The site studied here, on a bacterial DUF4280 domain-containing protein, poses a mixed chemical problem. It is made almost entirely of loops, where hydrophobic side chains lie among charged residues and exposed backbone. A binder has to cover the nonpolar surface without leaving nearby polar groups short of partners. All structures and binding effects described here are predicted by computation, not measured in a laboratory.

Target sequence: MKPLLIQGTMLKCSFGSAPAPLMVLPDKKVNSMLPVAVSADHVPFLNILPFGMCSNPANPMVMAATAAAMGALTPVPCIPCTAEAWSGACGKVKVKGKPALNLDARLNCLYGGSIQAAAPMQPTVLL

Starting antibody Fv: VH: QVQLVESGAEVKKPGSSVKVSCKASGGDVDDNFISWVRQAPGQGPEWMGGIIPGNDITKYAPKFQGRVTITADDFAGTVYMELSSLRSEDTAMYYCAKNEGYDPRYGMDVWGKGTTVTVSS VL: QSVLTQPPSVSAAPGQKVTISCSGSSSNIGLGHVSWYQQLPGTAPKLLIYDNNKRPSGIPDRFSGSKSGTSATLGITGLQTGDEADYYCGTLDLMGGIELVFGGGTKLTVL

Here is the predicted structure of the unmutated complex.
């Protein structure tokens, strides 16, 4: 059984310079300490925070910065352009009517990055 | 169906503040992104900011950062917008509007009828 | 100056077709979620199109939307006199975080 993603689960982007925590927005009317993430938790700057700098040469802003630097690859601040919902989520487990996320969940950025949980080499939480 | 109703029209002097309320009825909006949008006469709509009432997360347009404060009383189903340091250019119709859910990308599907704020010396 | 550029006016006869353009950038329209609003005189804006090309319940299929690159288009077929209104495009701009932006509007006149 794979761990569910919760508030604060560290994510990584394939072109990001740093991990960032997954934000699962709390509901003040629900007394929950560790909200479980669902497939709808993909909103830029609400759920998905910048992954430091983006180094993808296909990102138009990296292309522009690289051209201004005379062809030297020049990363730019991440804009997590996550238009589509998470995929690969656990379909049987639902929270608020949406599929809960586990370590198999994947999220694409329109600037070409692939986002996923930054899992350790050995799992530390098994439920 | 959710309905949004703004508070009544206001006339204000330059340099003062105005606080407009938006009451939701016909459903719970705690999980919705609720925006304030203004429209000066003869002009297009201008987004000022918004809030998710269930968690008080706010976002503000850069033009209004520092002058606008958006708050919610989610038990009363009411969102507030306060605009400070008023000038004549702030004369406009002010709307509250909601998205479906809290993702602000999916358009504003319910709008209030709007309320006029007039700033005159 | 609006972040999104629309023609200030368009006109066509009843029964005809019209298109309204909206030009933006890679940080807004290029990111994929364009909405269109109709504003009849003296009323609040009304959502016509969301997510580039989807219609809310109750919007007739003679209203259509499309997006290509950093531009979006609203199409209206079978024009009626009741379609005379201002039309606005709207989208999210992510350059500085979350900012919702609108076009300056297009006045449709049905002649």
């Amino acid at each position: 059984m794979k761990p569910l993603l919760i508030q604060g689960t560290m994510l990584k982007c394939s072109f990001g310079s740093a991990p960032a925590p997954l934000m699962v927005l709390p509901d003040k009317k629900v007394n929950s300490m560790l909200p479980v993430a669902v497939s709808a938790d993909h909103v830029p700057f609400l759920n998905i925070l910048p992954f430091g700098m983006c180094s993808n040469p296909a990102n138009p802003m990296v292309m522009a910065a690289t051209a201004a630097a005379m062809g030297a690859l020049t990363p730019v601040p991440c804009i997590p352009c996550t238009a589509e919902a998470w995929s690969g989520a656990c379909g049987k487990v639902k929270v608020k009517g949406k599929p809960a996320l586990n370590l198999d969940a994947r999220l694409n950025c329109l600037y070409g990055g692939s986002i996923q949980a930054a899992a350790p080499m050995q799992p530390t939480v098994l439920l | 169906q959710v309905q949004l109703v703004e508070s009544g029209a206001e006339v204000k002097k330059p340099g003062s503040s105005v606080k407009v309320s938006c009451k939701a009825s016909g459903g719970d909006v705690d999980d919705n992104f609720i925006s304030w949008v203004r429209q000066a006469p003869g002009q297009g709509p201008e987004w000022m900011g918004g809030i998710i009432p269930g968690n008080d997360i706010t976002k503000y347009a850069p033009k209004f950062q520092g002058r606008v404060t958006i708050t919610a009383d989610d038990f009363a189903g009411t969102v507030y917008m306060e605009l400070s340091s008023l000038r004549s250019e702030d004369t406009a119709m002010y709307y509250c509007a909601k998205n479906e859910g809290y993702d602000p990308r999916y358009g504003m599907d319910v709008w209030g009828k709007g309320t006029t704020v007039t700033v005159s010396s | 100056q609006s972040v999104l550029t629309q023609p200030p006016s368009v006109s066509a006869a009843p029964g005809q077709k019209v298109t309204i353009s909206c030009s933006g950038s890679s940080s807004n329209i290029g990111l994929g979620h364009v909405s269109w609003y109709q504003q009849l005189p003296g009323t609040a804006p009304k959502l016509l199109i969301y997510d580039n090309n989807k219609r809310p319940s109750g919007i007739p299929d003679r209203f259509s939307g499309s997006k290509s690159g950093t531009s979006a288009t609203l199409g209206i077929t079978g024009l009626q006199t009741g379609d005379e209104a201002d039309y606005y495009c709207g989208t999210l701009d992510l350059m500085g975080g979350i900012e919702l932006v609108f076009g300056g509007g297009t006045k449709l006149t049905v002649l």

Numbering is sequential along each chain. Binder residues are marked VH or VL, and unmarked residues belong to the target. Each trial is built on, and compared with, the current lead, which at first is the starting design.

## Trial 1: VL 98

VL Ile98Leu, in CDR-L3, is predicted to bind more tightly and becomes the current lead. Both isomers pack against Phe45 and Leu46, so the contacts say little about the gain. Leucine branches farther from the backbone, which may suit this hydrophobic patch. Elsewhere, VH Asp56 adds packing against Lys28.

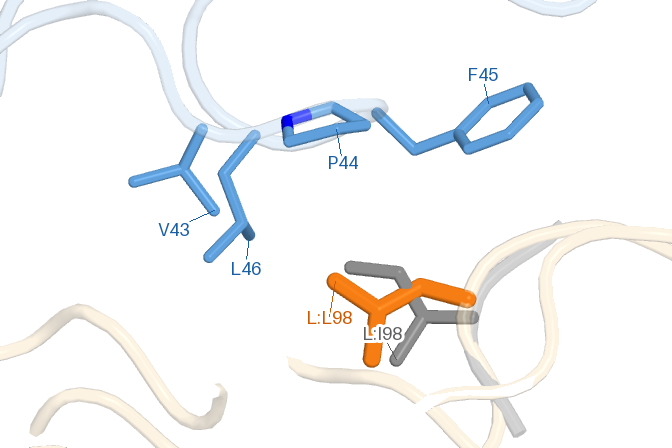
VL Ile98Leu beside Phe45 and Leu46, with the old side chain gray, the new one orange and target residues blue. Each close-up shows one of several predicted models, with close polar atoms joined by dashes; the text counts only contacts that most of the models share.

## Trial 2: VH 52 and 105, VL 31

VH Ile52Val/Arg105Gln with VL Leu31Arg scores above the current lead, and all three edits are carried forward. In CDR-H2, VH Val52 gives up a marginal contact with Leu25. In CDR-H3, VH Gln105 trades hydrogen bonds to His42 and the Thr82 backbone for one to the Ala83 backbone. In CDR-L1, VL Arg31 still packs on Cys81 but meets Ala83 in place of Leu110. No single edit can be credited.

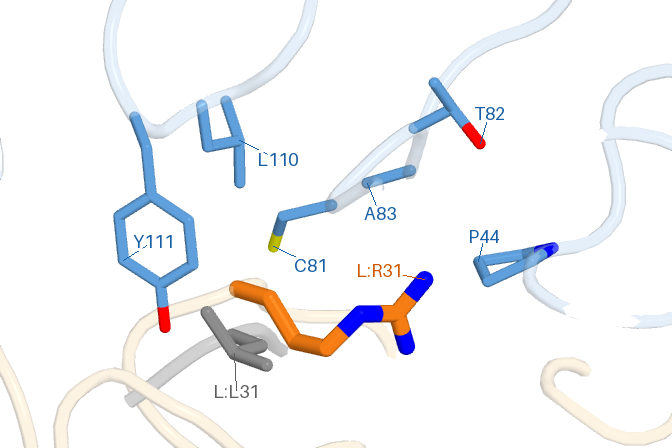
VL Leu31Arg with Cys81, Ala83 and Leu110.

## Trial 3: VH 59 and 103, VL 94

VH Lys59Arg/Asp103Glu with VL Leu94Tyr is predicted to bind far more weakly. VH Arg59 packs on Phe45 but lacks lysine's hydrogen bond to that residue's backbone and its contact with Leu46. VH Glu103 leaves Val43 for Ala40 and His42 and forms a salt bridge with Lys98. VL Tyr94 keeps Pro44 and Cys81 and adds Ala83, but loses Phe45 and Ile79. VL Leu98 also lets go of Leu46. The new salt bridge plausibly cannot repay so much lost hydrophobic packing.

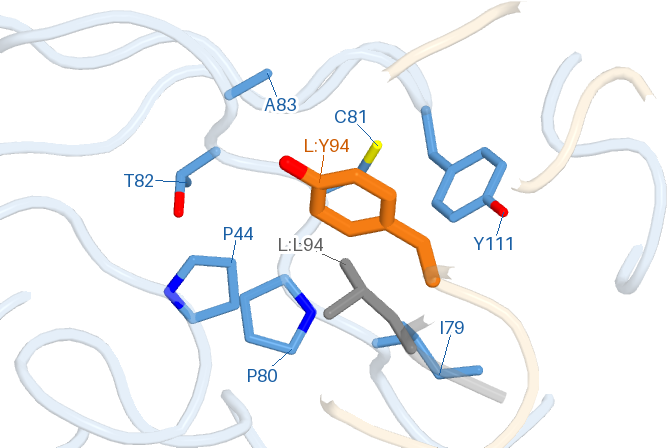
VL Leu94Tyr with Pro44, Ile79, Cys81 and Ala83.

## Trial 4: VH 54, VL 94 and 100

The combination of VH Gly54Val and VL Leu94Asn/Leu100Trp is inferior by the score. VH Val54 packs on Pro26 and Lys28, but the glycine's backbone hydrogen bond to Lys28 disappears. VL Asn94 hydrogen-bonds to the Pro80 backbone while losing Phe45 and Ile79, and VL Leu98 loses Phe45 too. VL 100 has no stable target contact as either residue. Both replacements of VL Leu94 surrender the same hydrophobic partners, which suggests that leucine fits best, although neither is tested alone.

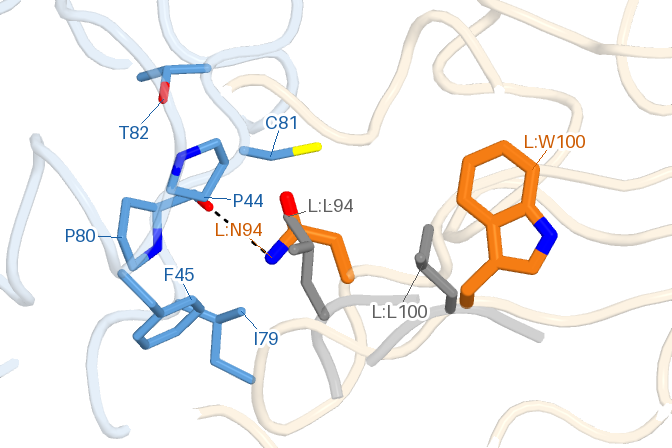
VL Leu94Asn/Leu100Trp with Pro44, Phe45, Ile79 and Pro80.

## Trial 5: VH 55, 57 and 102

VH Asn55Leu/Ile57Tyr/Tyr102Asn scores far below the current lead. VH Leu55 retains the packing on Leu25 and Pro26, while VH Tyr57 gains packing on Leu46 and a hydrogen bond to the Phe45 backbone. The largest change is in CDR-H3. There VH Tyr102 packs on Leu25 and Val43 and hydrogen-bonds to Asp41, Asn47 and the Ala40 backbone, whereas the shorter VH Asn102 only grazes Leu25 and Leu46. Removing that network is the likeliest cause, though the salt bridge from VH Asp74 to Lys28 also goes.

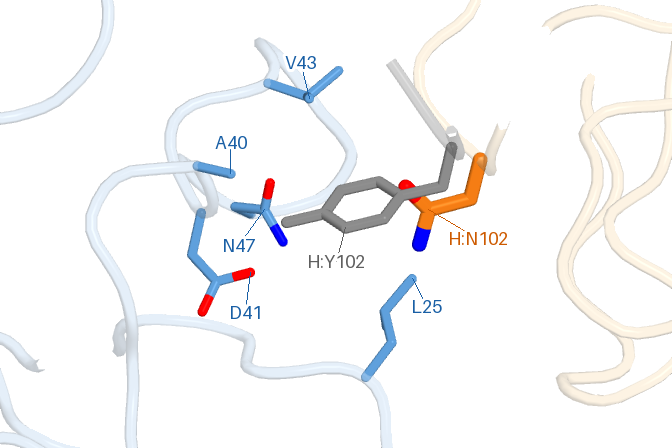
VH Tyr102Asn with Leu25, Ala40, Asp41, Val43 and Asn47.

## Trial 6: VH 30 and 102, VL 98

With VH Asp30Ala/Tyr102His and VL Leu98Ile, the design is predicted to bind much more weakly. VH Ala30, in CDR-H1, cannot form aspartate's salt bridge with Lys29. VH His102 preserves the ring packing and the hydrogen bond to Asn47, but loses the bonds to Ala40 and Asp41. VL Ile98 keeps the same partners while undoing the gain of trial 1. All three edits could contribute.

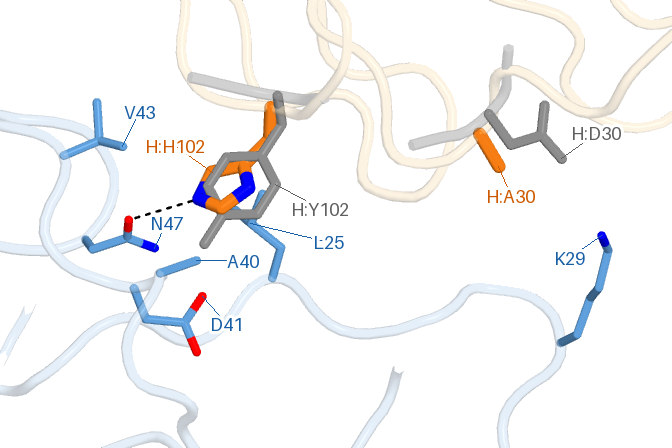
VH Tyr102His/Asp30Ala with Leu25, Lys29, Ala40, Asp41 and Asn47.

## Trial 7: VH 57, VL 31 and 97

VH Ile57Phe with VL Arg31Tyr/Gly97Phe is far inferior by the score. Each new ring adds contact: VH Phe57 with Leu25 and Leu46, VL Tyr31 with Pro44 and Thr82, and VL Phe97 with Phe45. However, VH Lys59 loses Leu46 and its hydrogen bond to the Phe45 backbone, and VL Leu94 loses Phe45. The added bulk appears to displace better interactions than it supplies.

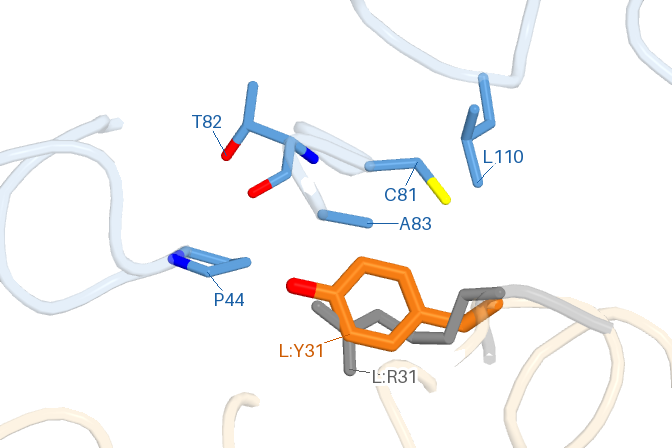
VL Arg31Tyr with Pro44, Cys81, Thr82 and Ala83.

## Trial 8: VH 55

VH Asn55Ser is superior by the score and becomes the current lead. Serine packs on Leu25 and Pro26 just as asparagine does, and the nearby VH Val52 now packs on Leu25. A smaller side chain may let CDR-H2 settle closer to this target loop.

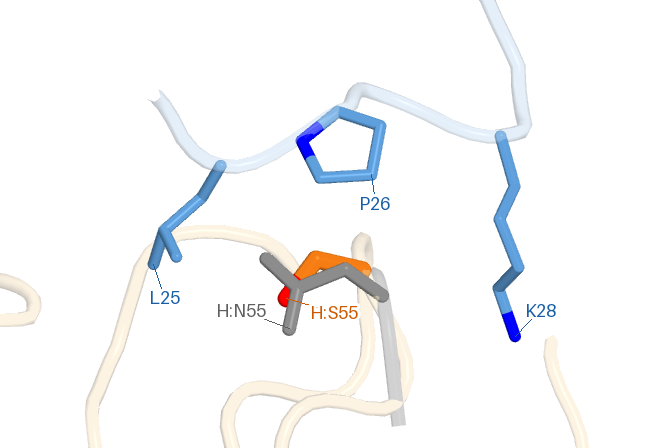
VH Asn55Ser with Leu25, Pro26 and Lys28.

## Trial 9: VL 97

VL Gly97Thr is predicted to bind more weakly. Threonine, like glycine, only brushes Phe45, while VL Met95 loses its packing on Met61 and Ile79. Glycine may allow a CDR-L3 shape that larger residues disturb, a reading that also fits the phenylalanine of trial 7.

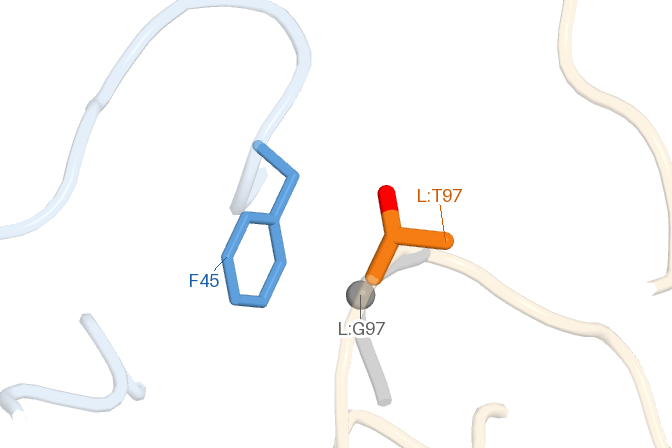
VL Gly97Thr near Phe45.

## Trial 10: VH 104

VH Pro104Tyr scores below the current lead. Proline has only slight contact with Val43, whereas tyrosine packs on Val43 and Leu46 and hydrogen-bonds to the Pro44 backbone. Other residues gain packing as well. Against this, VL His33 loses its hydrogen bond to Glu84, and VL Met95 loses Met61 and Ile79. These losses, perhaps together with the loss of proline's rigidity in CDR-H3, seem to outweigh the additions.

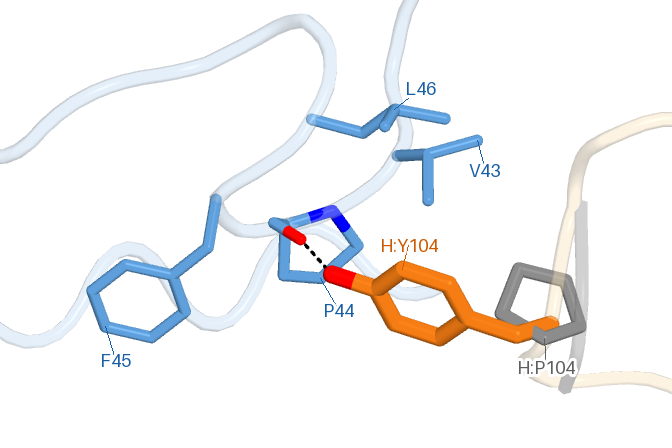
VH Pro104Tyr with Val43, Pro44 and Leu46.

## Trial 11: VL 26

VL Ser26Ala, in CDR-L1, scores about level with the current lead, which is retained. A backbone hydrogen bond involving Tyr111 gives way to a faint contact, suggesting that this bond contributes little.

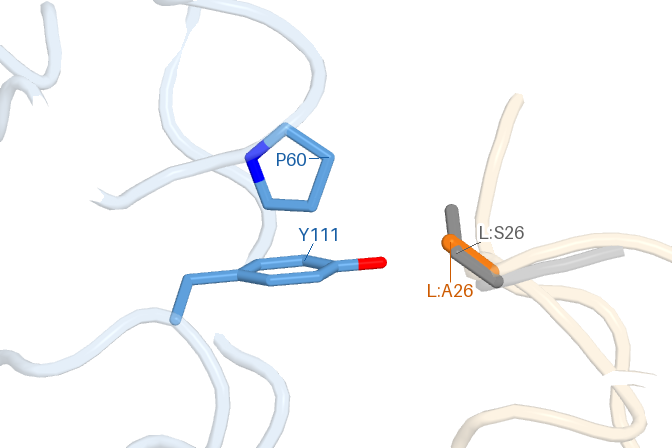
VL Ser26Ala with Pro60 and Tyr111.

## Trial 12: VH 56

VH Asp56Glu leaves predicted binding essentially unchanged and is not adopted. Aspartate packs against Lys28 and forms a salt bridge with it, while glutamate makes no lasting target contact. The bridge may be dispensable because VH Asp74 also pairs with Lys28.

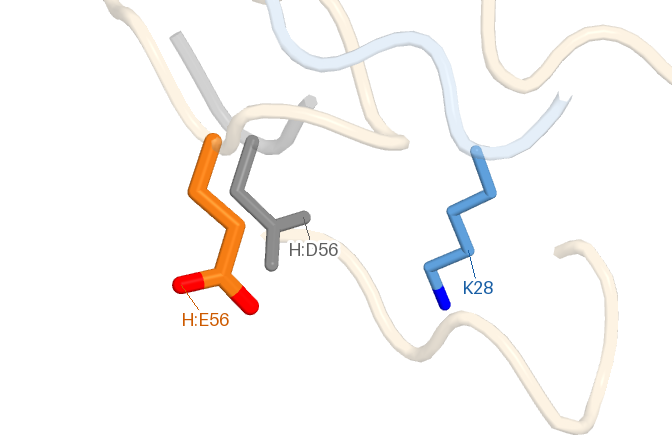
VH Asp56Glu near Lys28.

## Trial 13: VL 31

VL Arg31Thr is comparable by the score, so arginine stays. Both residues pack on Cys81. VL Ser26 gains Pro60, while VL His33 loses packing on Ala83 and VL Met95 loses Ile79. This position appears to need neither arginine's length nor its charge.

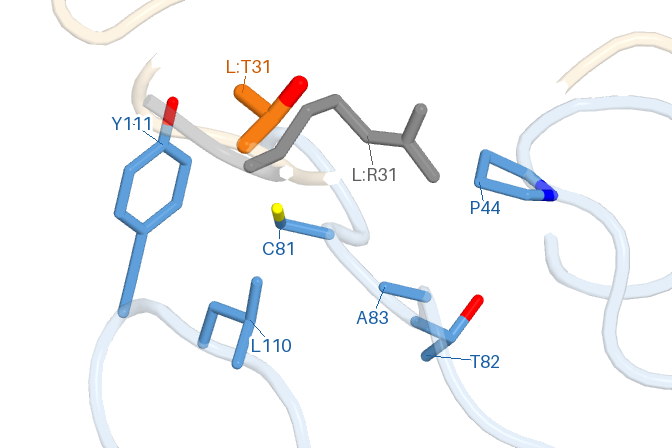
VL Arg31Thr with Cys81, Ala83 and Leu110.

## Trial 14: VL 98

VL Leu98Val is predicted to bind far more weakly. Valine still packs on Phe45, and the only contact lost is between VL His33 and Ala83, which also disappears without penalty in trial 13. The contacts therefore do not explain the size of the drop. Valine and isoleucine both branch next to the backbone and both score below leucine, so side-chain shape and reach probably matter here.

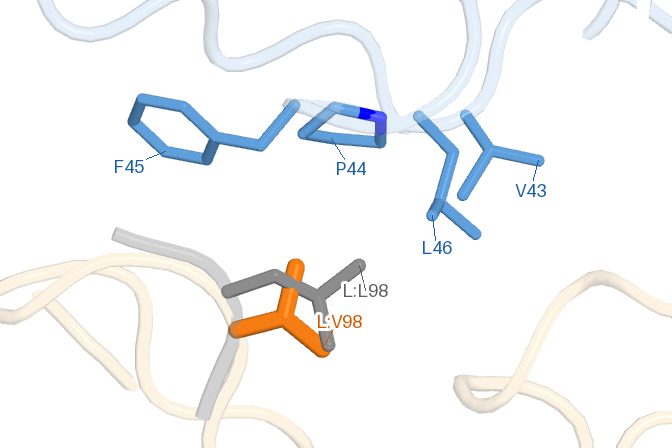
VL Leu98Val with Phe45 and Leu46.

## Trial 15: VH 105

VH Gln105Ile is inferior by the score. Glutamine hydrogen-bonds to the Ala83 backbone, whereas isoleucine has no polar side-chain group and makes no persistent target contact. VL Met95 also loses Met61. Exposed backbone at this spot seems to call for a polar partner.

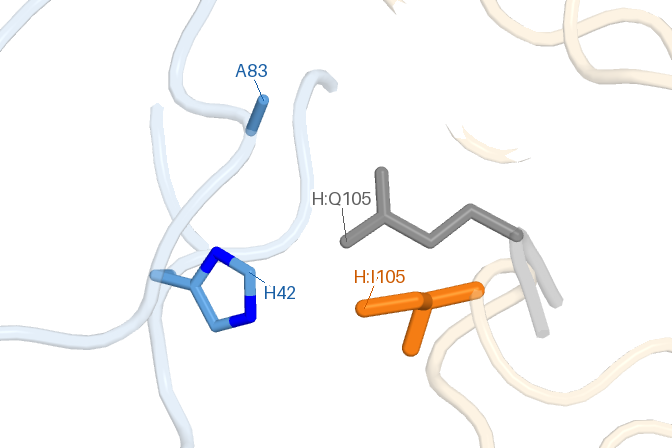
VH Gln105Ile with His42 and Ala83.

## The final design and what the target favors

The best design is the one from trial 8, carrying VH Ile52Val/Asn55Ser/Arg105Gln and VL Leu31Arg/Ile98Leu. It is predicted to bind far more tightly than the starting design, and its interface is modelled with confidence.

Final sequence: VH: QVQLVESGAEVKKPGSSVKVSCKASGGDVDDNFISWVRQAPGQGPEWMGGIVPGSDITKYAPKFQGRVTITADDFAGTVYMELSSLRSEDTAMYYCAKNEGYDPQYGMDVWGKGTTVTVSS VL: QSVLTQPPSVSAAPGQKVTISCSGSSSNIGRGHVSWYQQLPGTAPKLLIYDNNKRPSGIPDRFSGSKSGTSATLGITGLQTGDEADYYCGTLDLMGGLELVFGGGTKLTVL

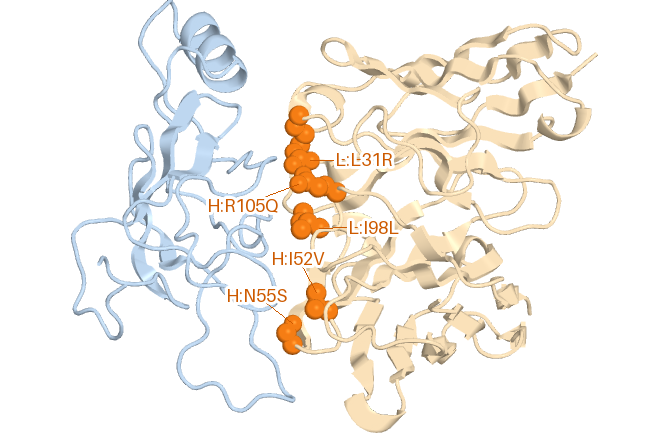
The final complex, with the target pale blue, the binder pale orange and side chains that differ from the start as orange spheres.

The predictions favor aliphatic side chains from CDR-L3 on the hydrophobic surface around Phe45. Leucine at VL 98 has the clearest support, from single edits. VL Leu94 spans Pro44, Phe45, Ile79 and Cys81, and VL Met95 covers Met61 and Ile79. Glycine at VL 97 and proline at VH 104 are preferred despite making little contact themselves.

Where nonpolar and polar groups meet, the predictions favor side chains that can hydrogen-bond. VH Gln105 engages the Ala83 backbone, VH Tyr102 joins packing on Leu25 and Val43 to a bond with Asp41, and VH Lys59 binds the Phe45 backbone. The evidence for the last two comes only from combined edits.

Beside Leu25 and Pro26, a small serine is favored at VH 55. VH Gly54 bonds to the Lys28 backbone, and VH Asp74 and VH Asp30 pair with Lys28 and Lys29, though none of these is tested alone. VL 26, VL 31 and VH 56 each tolerate the one replacement tried in isolation.

The predictions argue against valine or isoleucine at VL 98, a nonpolar residue at VH 105, and extra bulk around Pro44, Phe45 and Leu46, where new contacts repeatedly come at the expense of existing ones.